Antibody Fv designs against an Arthrobacter Hpt domain-containing protein

Target sequence: MTRRCPPLMSLGQLHDLEDSLGGETEACKGFVSNFVDMWTGRFQRLSTAIRTEDLDGAMDAALSLCAASHMVGAKRLEQCAEELIGMLRTGCLQQASMALPSMGRCGRETVHRLVEDYVMRA

Starting Fv, with heavy (HC) and light (LC) chains each numbered sequentially: VH: EVQLLESGGGLVQPGGSLRLSCAASGITYSKIFVEYWVRQAPGKGLEWIGSIYSFDPEATYYADSAKGRFTISRDNSKNTLYLQMNSLRAEDTAVYYCARLERYGNELSPLWGQGTLVTVSS VL: DIQMTQSPSSLSASVGDRVTITCQASESISDNRVAWYQQKPGKAPKLLIYRASTLQSGVPSRFSGSGSGTDFTLTISSLQPEDFATYYCQQFRFFSSSGNTFGGGTKVEIK

Computed backbone of the complex, before any changes:
């Protein structure tokens, strides 16, 4: 059976985040801006932990990324993180390492879309 | 308020190289911004040269007239934008402006430097 | 690259006149990401209008913008002596080598 590929971002989840911040659009754009700014560092920490076979560090980084992706409506990146978490739980570090390039491209595309369609949209 | 100041302009011979700097000073609200170079030949209009995104060092884009000869980079620790110009030609003679587009609250805050003159002449 | 064809290249008008400047893009501009700038001699350009029709803070209300798709217009409803300048349109496209291109400019001279 073929699953639908999730969208890169969800405006509905961004509206949910706005609501949880008291309806403050400015605060929500600030929160999403922090996610965008932190992406490269988060991905580097995850990649380093996998490369150095630090399974606990890799799991912590993947869980943090998954939660952050969910909060900002980064649906496709969230799915990538969930799949990676599954690989880490079974100790499949080589498989997880092979998934990193695709995840990196997804994350880069995600932060570009968040900037263009939300953070920098008046 | 952020202020932009270009430097590094001057007289250079055809085929030569020159590096322009754009130092940003003052308070900024966001780490998410686009910086770009625009030039204006004497008596002519504005020409976009290229852009760089603050959060993604690989997100650099160039006009056809600049590709292969010019390189945009940024040092975030110095809050400074650079334009490396190689293989300069007479038609590169212009005032070079740096500009920054950043979100300030719910408004976009377009900032321009004062410009630096580059003259390419024998 | 996206080409922005701006017309007229120059015009002469009297104080109080309505002035209209047009800009045509070689392909459709998504989300109306077109800006208008005013530039006076020896100065950097100043943003007047962004997203085709939104007036920048601090810009007099006599300036307005309109348009969508490929056709965009800057209007000065009642020309003032301080409006002597050259005006540029600019398309803005994120994450693209067609990312920012300017029109050729319109020089406005006061009679």
């Amino acid at each position: 059976m073929t699953r639908r590929c999730p969208p890169l971002m969800s405006l509905g989840q961004l509206h949910d985040l706005e609501d949880s911040l008291g309806g403050e659009t400015e605060a929500c754009k600030g929160f999403v801006s922090n996610f965008v700014d932190m992406w490269t560092g988060r991905f580097q920490r995850l990649s380093t932990a996998i490369r150095t076979e630090d399974l606990d560090g890799a799991m912590d980084a993947a869980l943090s990324l998954c939660a952050a992706s969910h909060m900002v409506g980064a649906k496709r990146l969230e799915q990538c993180a969930e799949e990676l978490i599954g690989m880490l739980r079974t100790g499949c570090l080589q498989q997880a390492s092979m998934a990193l390039p695709s995840m990196g491209r997804c994350g880069r595309e995600t932060v570009h879309r968040l900037v263009e369609d939300y953070v920098m949209r008046a | 308020e952020v202020q932009l100041l270009e430097s590094g302009g001057g007289l250079v011979q055809p085929g030569g190289s020159l590096r322009l700097s754009c130092a940003a000073s003052g308070i900024t609200y966001s780490k998410i911004f686009v910086e770009y170079w625009v030039r204006q030949a004497p008596g002519k209009g504005l020409e976009w040269i290229g852009s760089i995104y603050s959060f993604d060092p690989e997100a650099t884009y160039y006009a056809d007239s600049a590709k292969g000869r010019f390189t945009i980079s940024r040092d975030n620790s110095k809050n400074t934008l650079y334009l490396q110009m190689n293989s300069l030609r007479a038609e590169d003679t212009a005032v070079y402006y740096c500009a920054r587009l950043e979100r300030y609250g719910n408004e976009l805050s377009p900032l321009w430097g004062q410009g630096t003159l580059v003259t390419v002449s024998s | 690259d996206i080409q922005m064809t701006q017309s007229p290249s120059s015009l002469s008008a009297s104080v109080g006149d309505r002035v209209t400047i047009t800009c045509q893009a070689s392909e459709s501009i998504s989300d109306n990401r077109v800006a208008w700038y005013q530039q006076k001699p020896g100065k950097a350009p100043k943003l007047l209008i962004y997203r085709a029709s939104t007036l920048q803070s601090g810009v007099p209300s006599r300036f307005s913008g309109s348009g969508s798709g490929t056709d965009f217009t800057l209007t000065i409803s009642s020309l003032q002596p301080e409006d002597f300048a050259t005006y540029y349109c600019q398309q803005f496209r994120f994450f693209s080598s067609s990312g920012n291109t300017f029109g050729g400019g319109t020089k406005v001279e006061i009679k």

All structures and binding outcomes here were predicted by a model, and none was measured.

Design 1. HC K31V was predicted to bind far more weakly than the starting design. The CDR-H1 lysine had packed against target D37 and formed a salt bridge with it. Valine touched target S33 and D37 but could not pair with the carboxylate, which suggested that this spot suits a long, polar side chain.

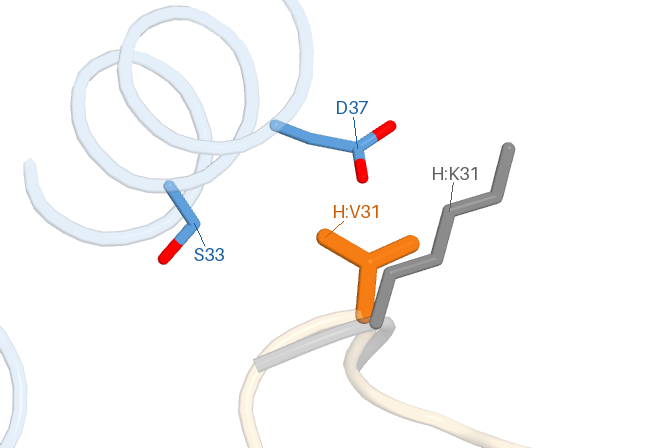
HC K31V beside target S33 and D37, with the old side chain in gray, the new one in orange and target residues in blue. In every panel, a dashed line is a polar contact in that particular model; the text goes by what most predictions agree on, which may be fewer bonds.

Design 2. LC N100F came out ahead in the prediction and became the working design. Neither residue at this CDR-L3 position made steady contact with the target. Elsewhere, LC S30 gained a hydrogen bond to target R121, while the salt bridges from LC D31 and LC R33 were lost. The contacts offered no clear explanation, and any benefit was probably indirect.

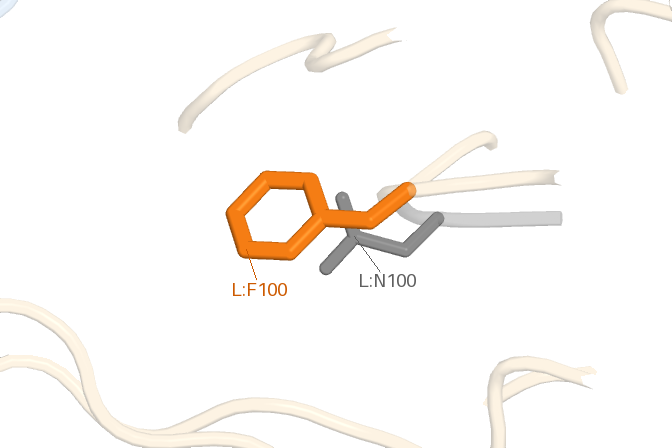
LC N100F, with no target residue close enough to be drawn.

Design 3. Together, HC Y53F, HC A59S and LC R33Y were predicted to impair binding. In CDR-L1, R33 had hydrogen-bonded to the backbone of target E116 and M120, and tyrosine kept only the M120 bond. In CDR-H2, S59 gained a hydrogen bond to target H112 as HC D56 lost one, while position 53 had no steady contact either way. No single edit could be blamed.

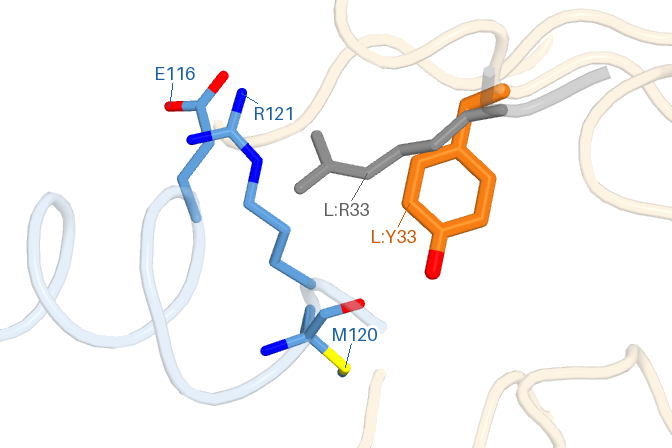
LC R33Y near target E116, M120 and R121.

Design 4. With HC I32Y and HC E58W, the Fv was far less likely to bind, by the model, which could not place it reliably on the target. In CDR-H1, I32 had packed against target S33, V36, V115 and V119, while E58 in CDR-H2 had made a backbone hydrogen bond to target R108. Either bulky ring may have been too large for its site.

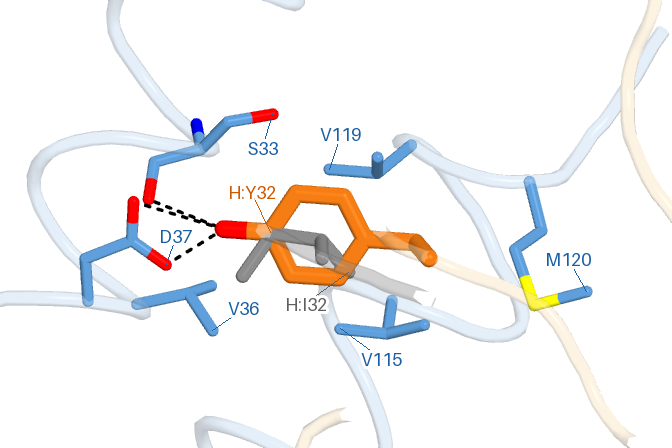
HC I32Y with target S33, V36, V115 and V119 among the surrounding residues.

Design 5. The CDR-L3 pair LC F92Y and LC F95I was predicted to improve binding, and both edits joined the working design. Position 92 made no steady target contact before or after. The smaller I95 kept the contact with target E116 but gave up H112 and V115. HC Y53 now packed on target H112 and hydrogen-bonded to E116, and HC I32 reached target M120, so the gain may have come from neighbors settling differently.

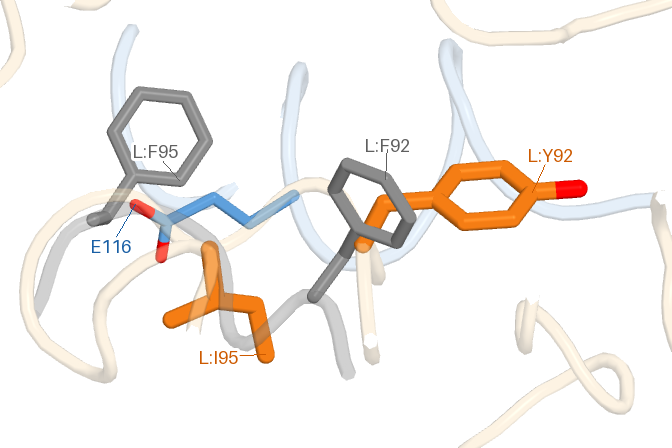
LC F95I and LC F92Y with target E116, the old binder laid onto the new pose.

Design 6. Combining HC G105K, LC F94Y and LC I95F left the Fv behind the working design in the prediction. In CDR-L3, F94 had packed on target V115 and M120, whereas tyrosine only grazed E116. The restored F95 lay against target E116 and M120, and position 105 in CDR-H3 remained at the fringe of target E26. Lost hydrophobic packing at LC 94 was one possible cause.

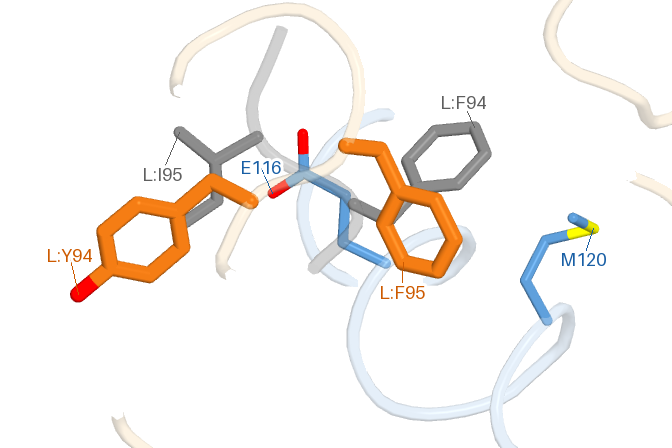
LC F94Y and LC I95F near target E116 and M120, the old binder laid onto the new pose.

Design 7. HC F33Y with LC F94Y and LC I95F was predicted to bind much more weakly. Position 33 in CDR-H1 had no steady target contact with either ring. LC Y94 kept target M120 but traded V115 for E116, and LC F95 touched E116 as isoleucine had. HC Y53 also lost its packing on target E116. These modest changes did not readily explain so large a drop.

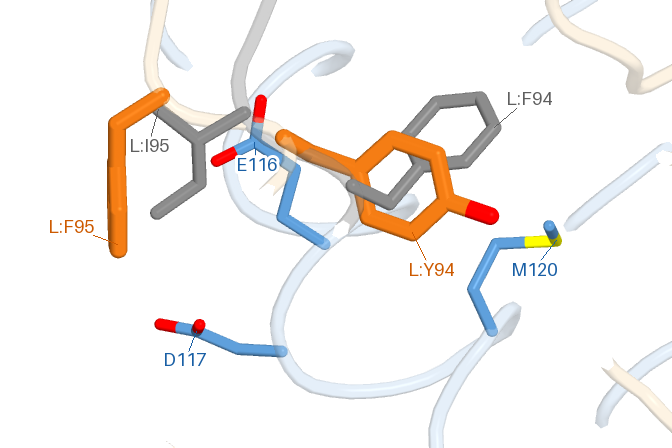
LC F94Y and LC I95F near target E116, D117 and M120, the old binder laid onto the new pose.

Design 8. On its own, LC F94Y came out far behind in the prediction. Tyrosine kept the packing on target V115 and M120 and added E116, but HC Y53 lost its hydrogen bond and packing there. The added hydroxyl may have been poorly accommodated beside this hydrophobic patch, and it could have contributed to the previous two results.

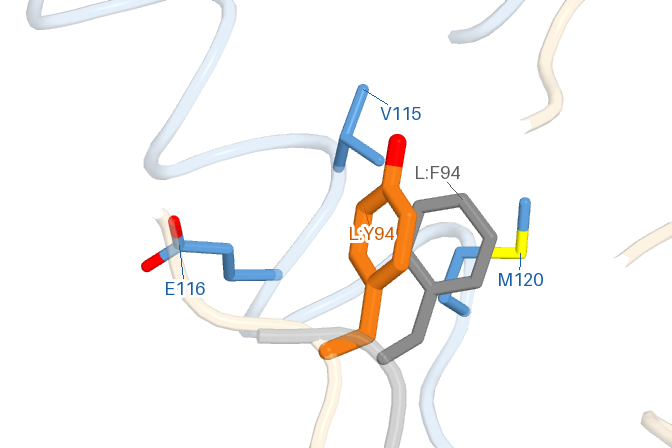
LC F94Y against target V115, E116 and M120.

Design 9. A large loss of binding was predicted for HC K31H, LC D31Y and LC I95H together. In CDR-L1, D31 had formed a salt bridge with target R121 and a hydrogen bond to the A122 backbone. Tyrosine still packed on and hydrogen-bonded to R121, but without the charge pairing or the A122 contacts. HC H31 and LC H95 only brushed target D37 and E116, respectively, where their predecessors had packed. All three sites lost something.

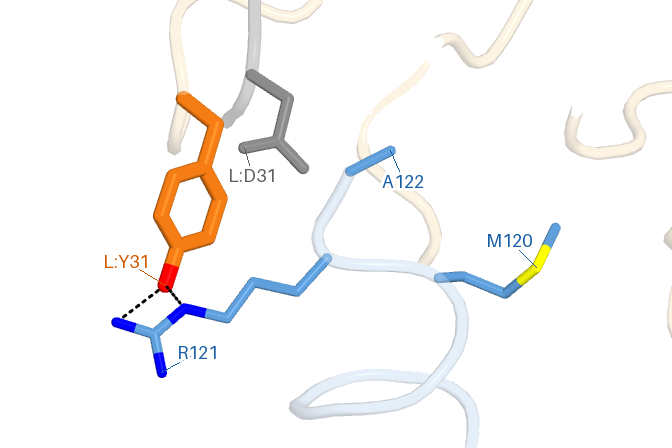
LC D31Y near target M120, R121 and A122.

Design 10. HC Y53N, HC F55Y and HC R103H made binding far less likely, by the model. In CDR-H2, the short N53 lost the contacts with target E116, and Y55 kept target H112 and V115 but lost V36 and V111. In CDR-H3, H103 hydrogen-bonded to target E26 but no longer reached the V119 backbone or M120. Reduced coverage of the hydrophobic surface was a plausible cause.

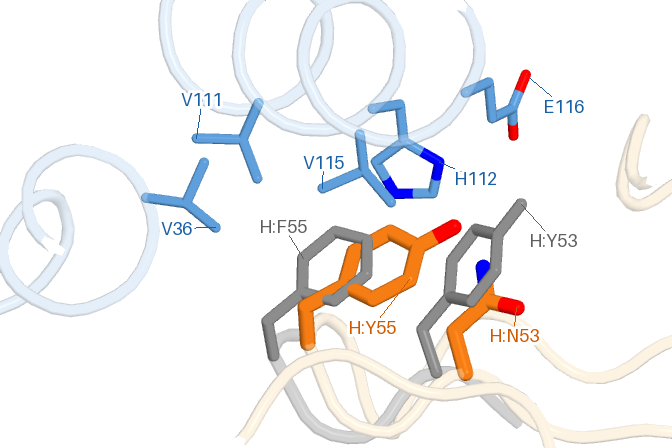
HC F55Y and HC Y53N near target V36, V111, H112, V115 and E116.

Design 11. HC A59D paired with LC F94Y fell far behind in the prediction. Alanine had hardly touched target R108 and H112, whereas aspartate formed a salt bridge with the first and a hydrogen bond with the second, as HC D56 lost contacts with both. LC Y94 left target V115 and lay on E116 and M120. Since F94Y had fared poorly alone, the result said little against the aspartate.

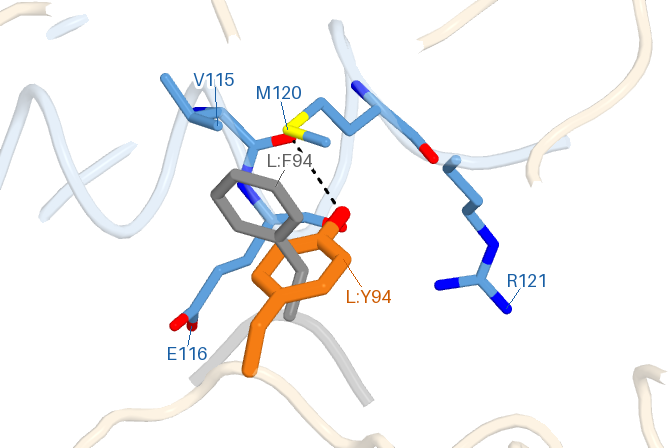
LC F94Y near target V115, E116, M120 and R121, the old binder laid onto the new pose.

Design 12. HC A59D, HC G105K and LC I95F were predicted to give tighter binding, and all three entered the working design. HC D59 again paired with target R108 and H112, and framework HC Y61 added a hydrogen bond to R108. LC F95 moved from the isoleucine's contact with target E116 to H112 and V115, while HC K105 still only grazed target E26. Charge pairing and aromatic packing may both have helped, though neither was tested alone.

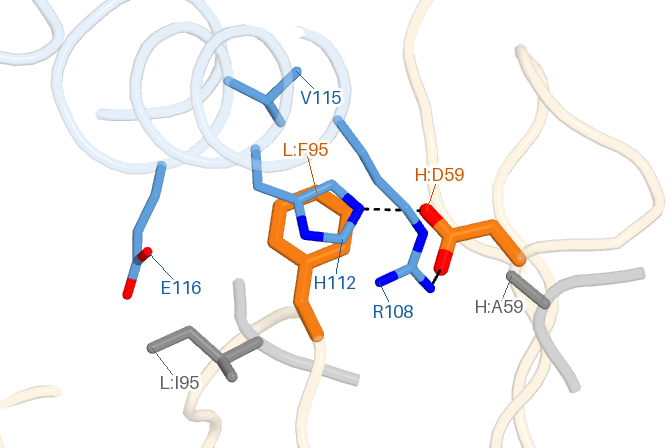
LC I95F and HC A59D with target R108, H112, V115 and E116, the old binder laid onto the new pose.

Design 13. The combination of HC I32T, HC F55L and LC Y50I was predicted to impair binding severely. The pose shifted. Of the five target residues that HC I32 had packed against, threonine kept only V115, adding a hydrogen bond to D37. HC L55 lost the ring's packing on target V36 and V115, and LC I50, in the framework, lost target A122. The new polar bond apparently could not replace the lost packing.

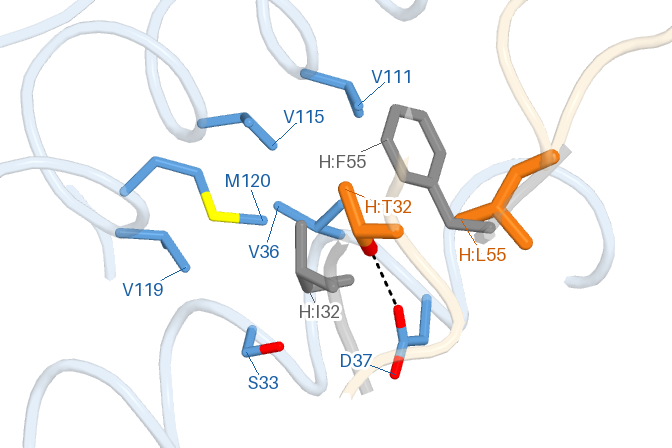
HC I32T and HC F55L near target S33, V36, D37, V115 and V119.

Design 14. With HC N106W, HC L108I and LC D31N, the Fv was predicted to bind far more weakly. In CDR-H3, W106 lost even the asparagine's glancing contacts, although I108 packed more closely on target M120. Neutral LC N31 lost the salt bridge to target R121. That may have mattered, but design 2 had come out ahead without the same bridge.

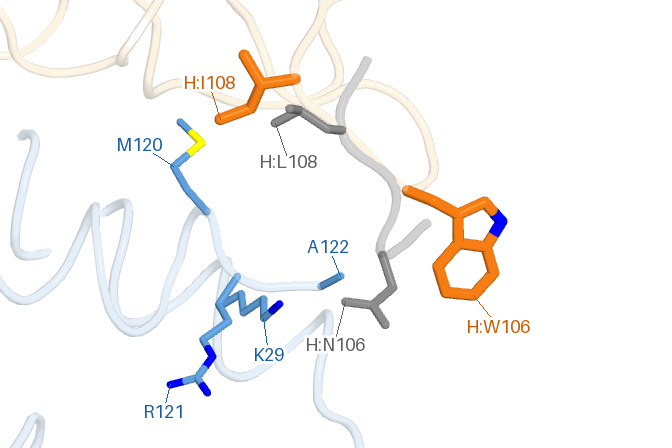
HC N106W and HC L108I near target K29, M120, R121 and A122.

Design 15. HC I32A alone made the Fv much less likely to bind, by the model. Isoleucine had spanned target S33, V36, V115, V119 and M120, and alanine held none of them. The pose shifted, and HC D59 lost its salt bridge to target R108. The isoleucine appeared to be an anchor, consistent with the designs carrying tyrosine or threonine there.

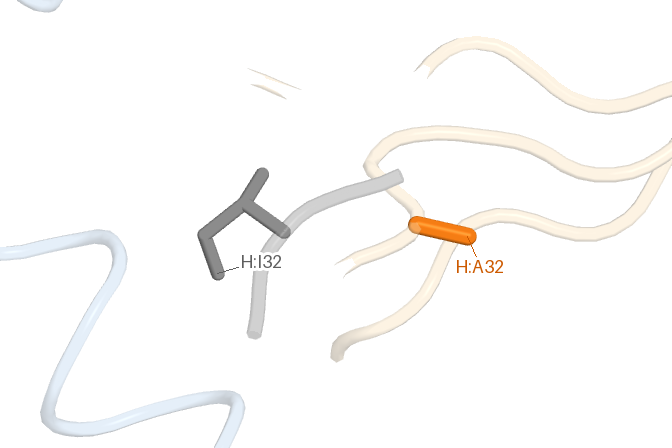
HC I32A, the old binder laid onto the new pose, with no target residue close enough to be drawn.

Design 16. The prediction put HC L101I, HC R103K and LC F95Y far behind. In CDR-H3, I101 lost the leucine's packing on target M120. K103 kept the salt bridge to target E26 and the bond to the V119 backbone, but no longer packed on K29 or A122. LC Y95 gained hydrogen bonds to target H112 and E116 but left V115. Each edit looked conservative, yet each gave up some packing.

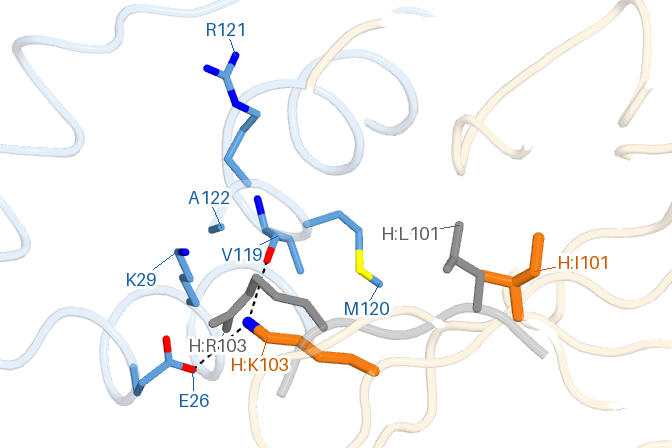
HC R103K and HC L101I near target E26, K29, V119, M120 and A122.

Design 17. HC S30D with LC F94Y was predicted to weaken binding greatly. Position 30 in CDR-H1 only skimmed target S33 with either residue. LC Y94 packed on target V115 in place of E116 and M120, and HC I32 lost target V119. The aspartate's share was unclear, but the result matched the direction of every other design with F94Y.

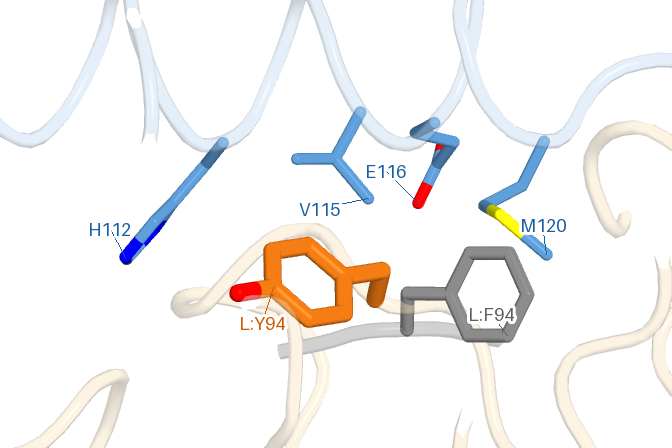
LC F94Y near target H112, V115, E116 and M120.

Design 12 was the best overall and was predicted to bind far more tightly than the start, with a confidently modelled interface. It carried HC A59D, HC G105K, LC F92Y and LC N100F, with LC 95 back to its original phenylalanine.

Final sequences: VH: EVQLLESGGGLVQPGGSLRLSCAASGITYSKIFVEYWVRQAPGKGLEWIGSIYSFDPEDTYYADSAKGRFTISRDNSKNTLYLQMNSLRAEDTAVYYCARLERYKNELSPLWGQGTLVTVSS VL: DIQMTQSPSSLSASVGDRVTITCQASESISDNRVAWYQQKPGKAPKLLIYRASTLQSGVPSRFSGSGSGTDFTLTISSLQPEDFATYYCQQYRFFSSSGFTFGGGTKVEIK

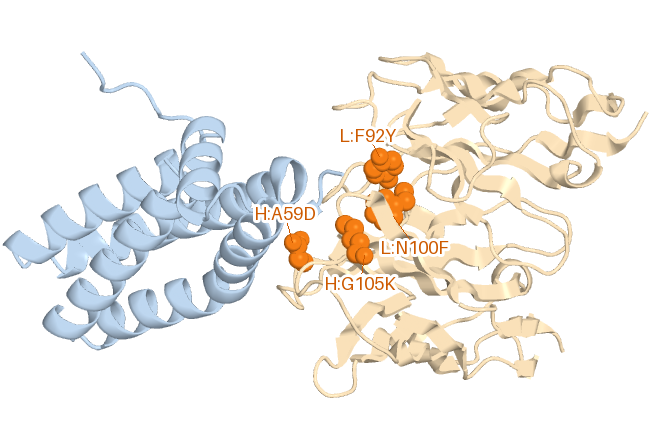
The final complex, with the target in pale blue, the binder in pale orange and side chains that differ from the start as orange spheres.

The predictions favored hydrophobic side chains over the target's helical patch of V36, V115, V119 and M120. Isoleucine at HC 32 and phenylalanine at LC 94 had the clearest support from single edits. HC F55, HC L101 and LC F95 completed the packing, although isoleucine also served at LC 95.

Around that patch, the predictions favored polar and charged partners: HC K31 near target N34 and D37, HC D59 and Y61 at target R108, HC R103 at target E26, LC R33 at target E116 and D117, and LC D31 at target R121. Apart from HC K31, these were judged only in combinations or from the modelled contacts.

The changes to avoid, by the model, were shrinking HC I32, adding a hydroxyl to LC F94 and putting valine in place of HC K31. Bulky rings at HC 32 and 58 together, and designs that traded hydrophobic packing for new hydrogen bonds at HC 32 or LC 95, also came out far behind.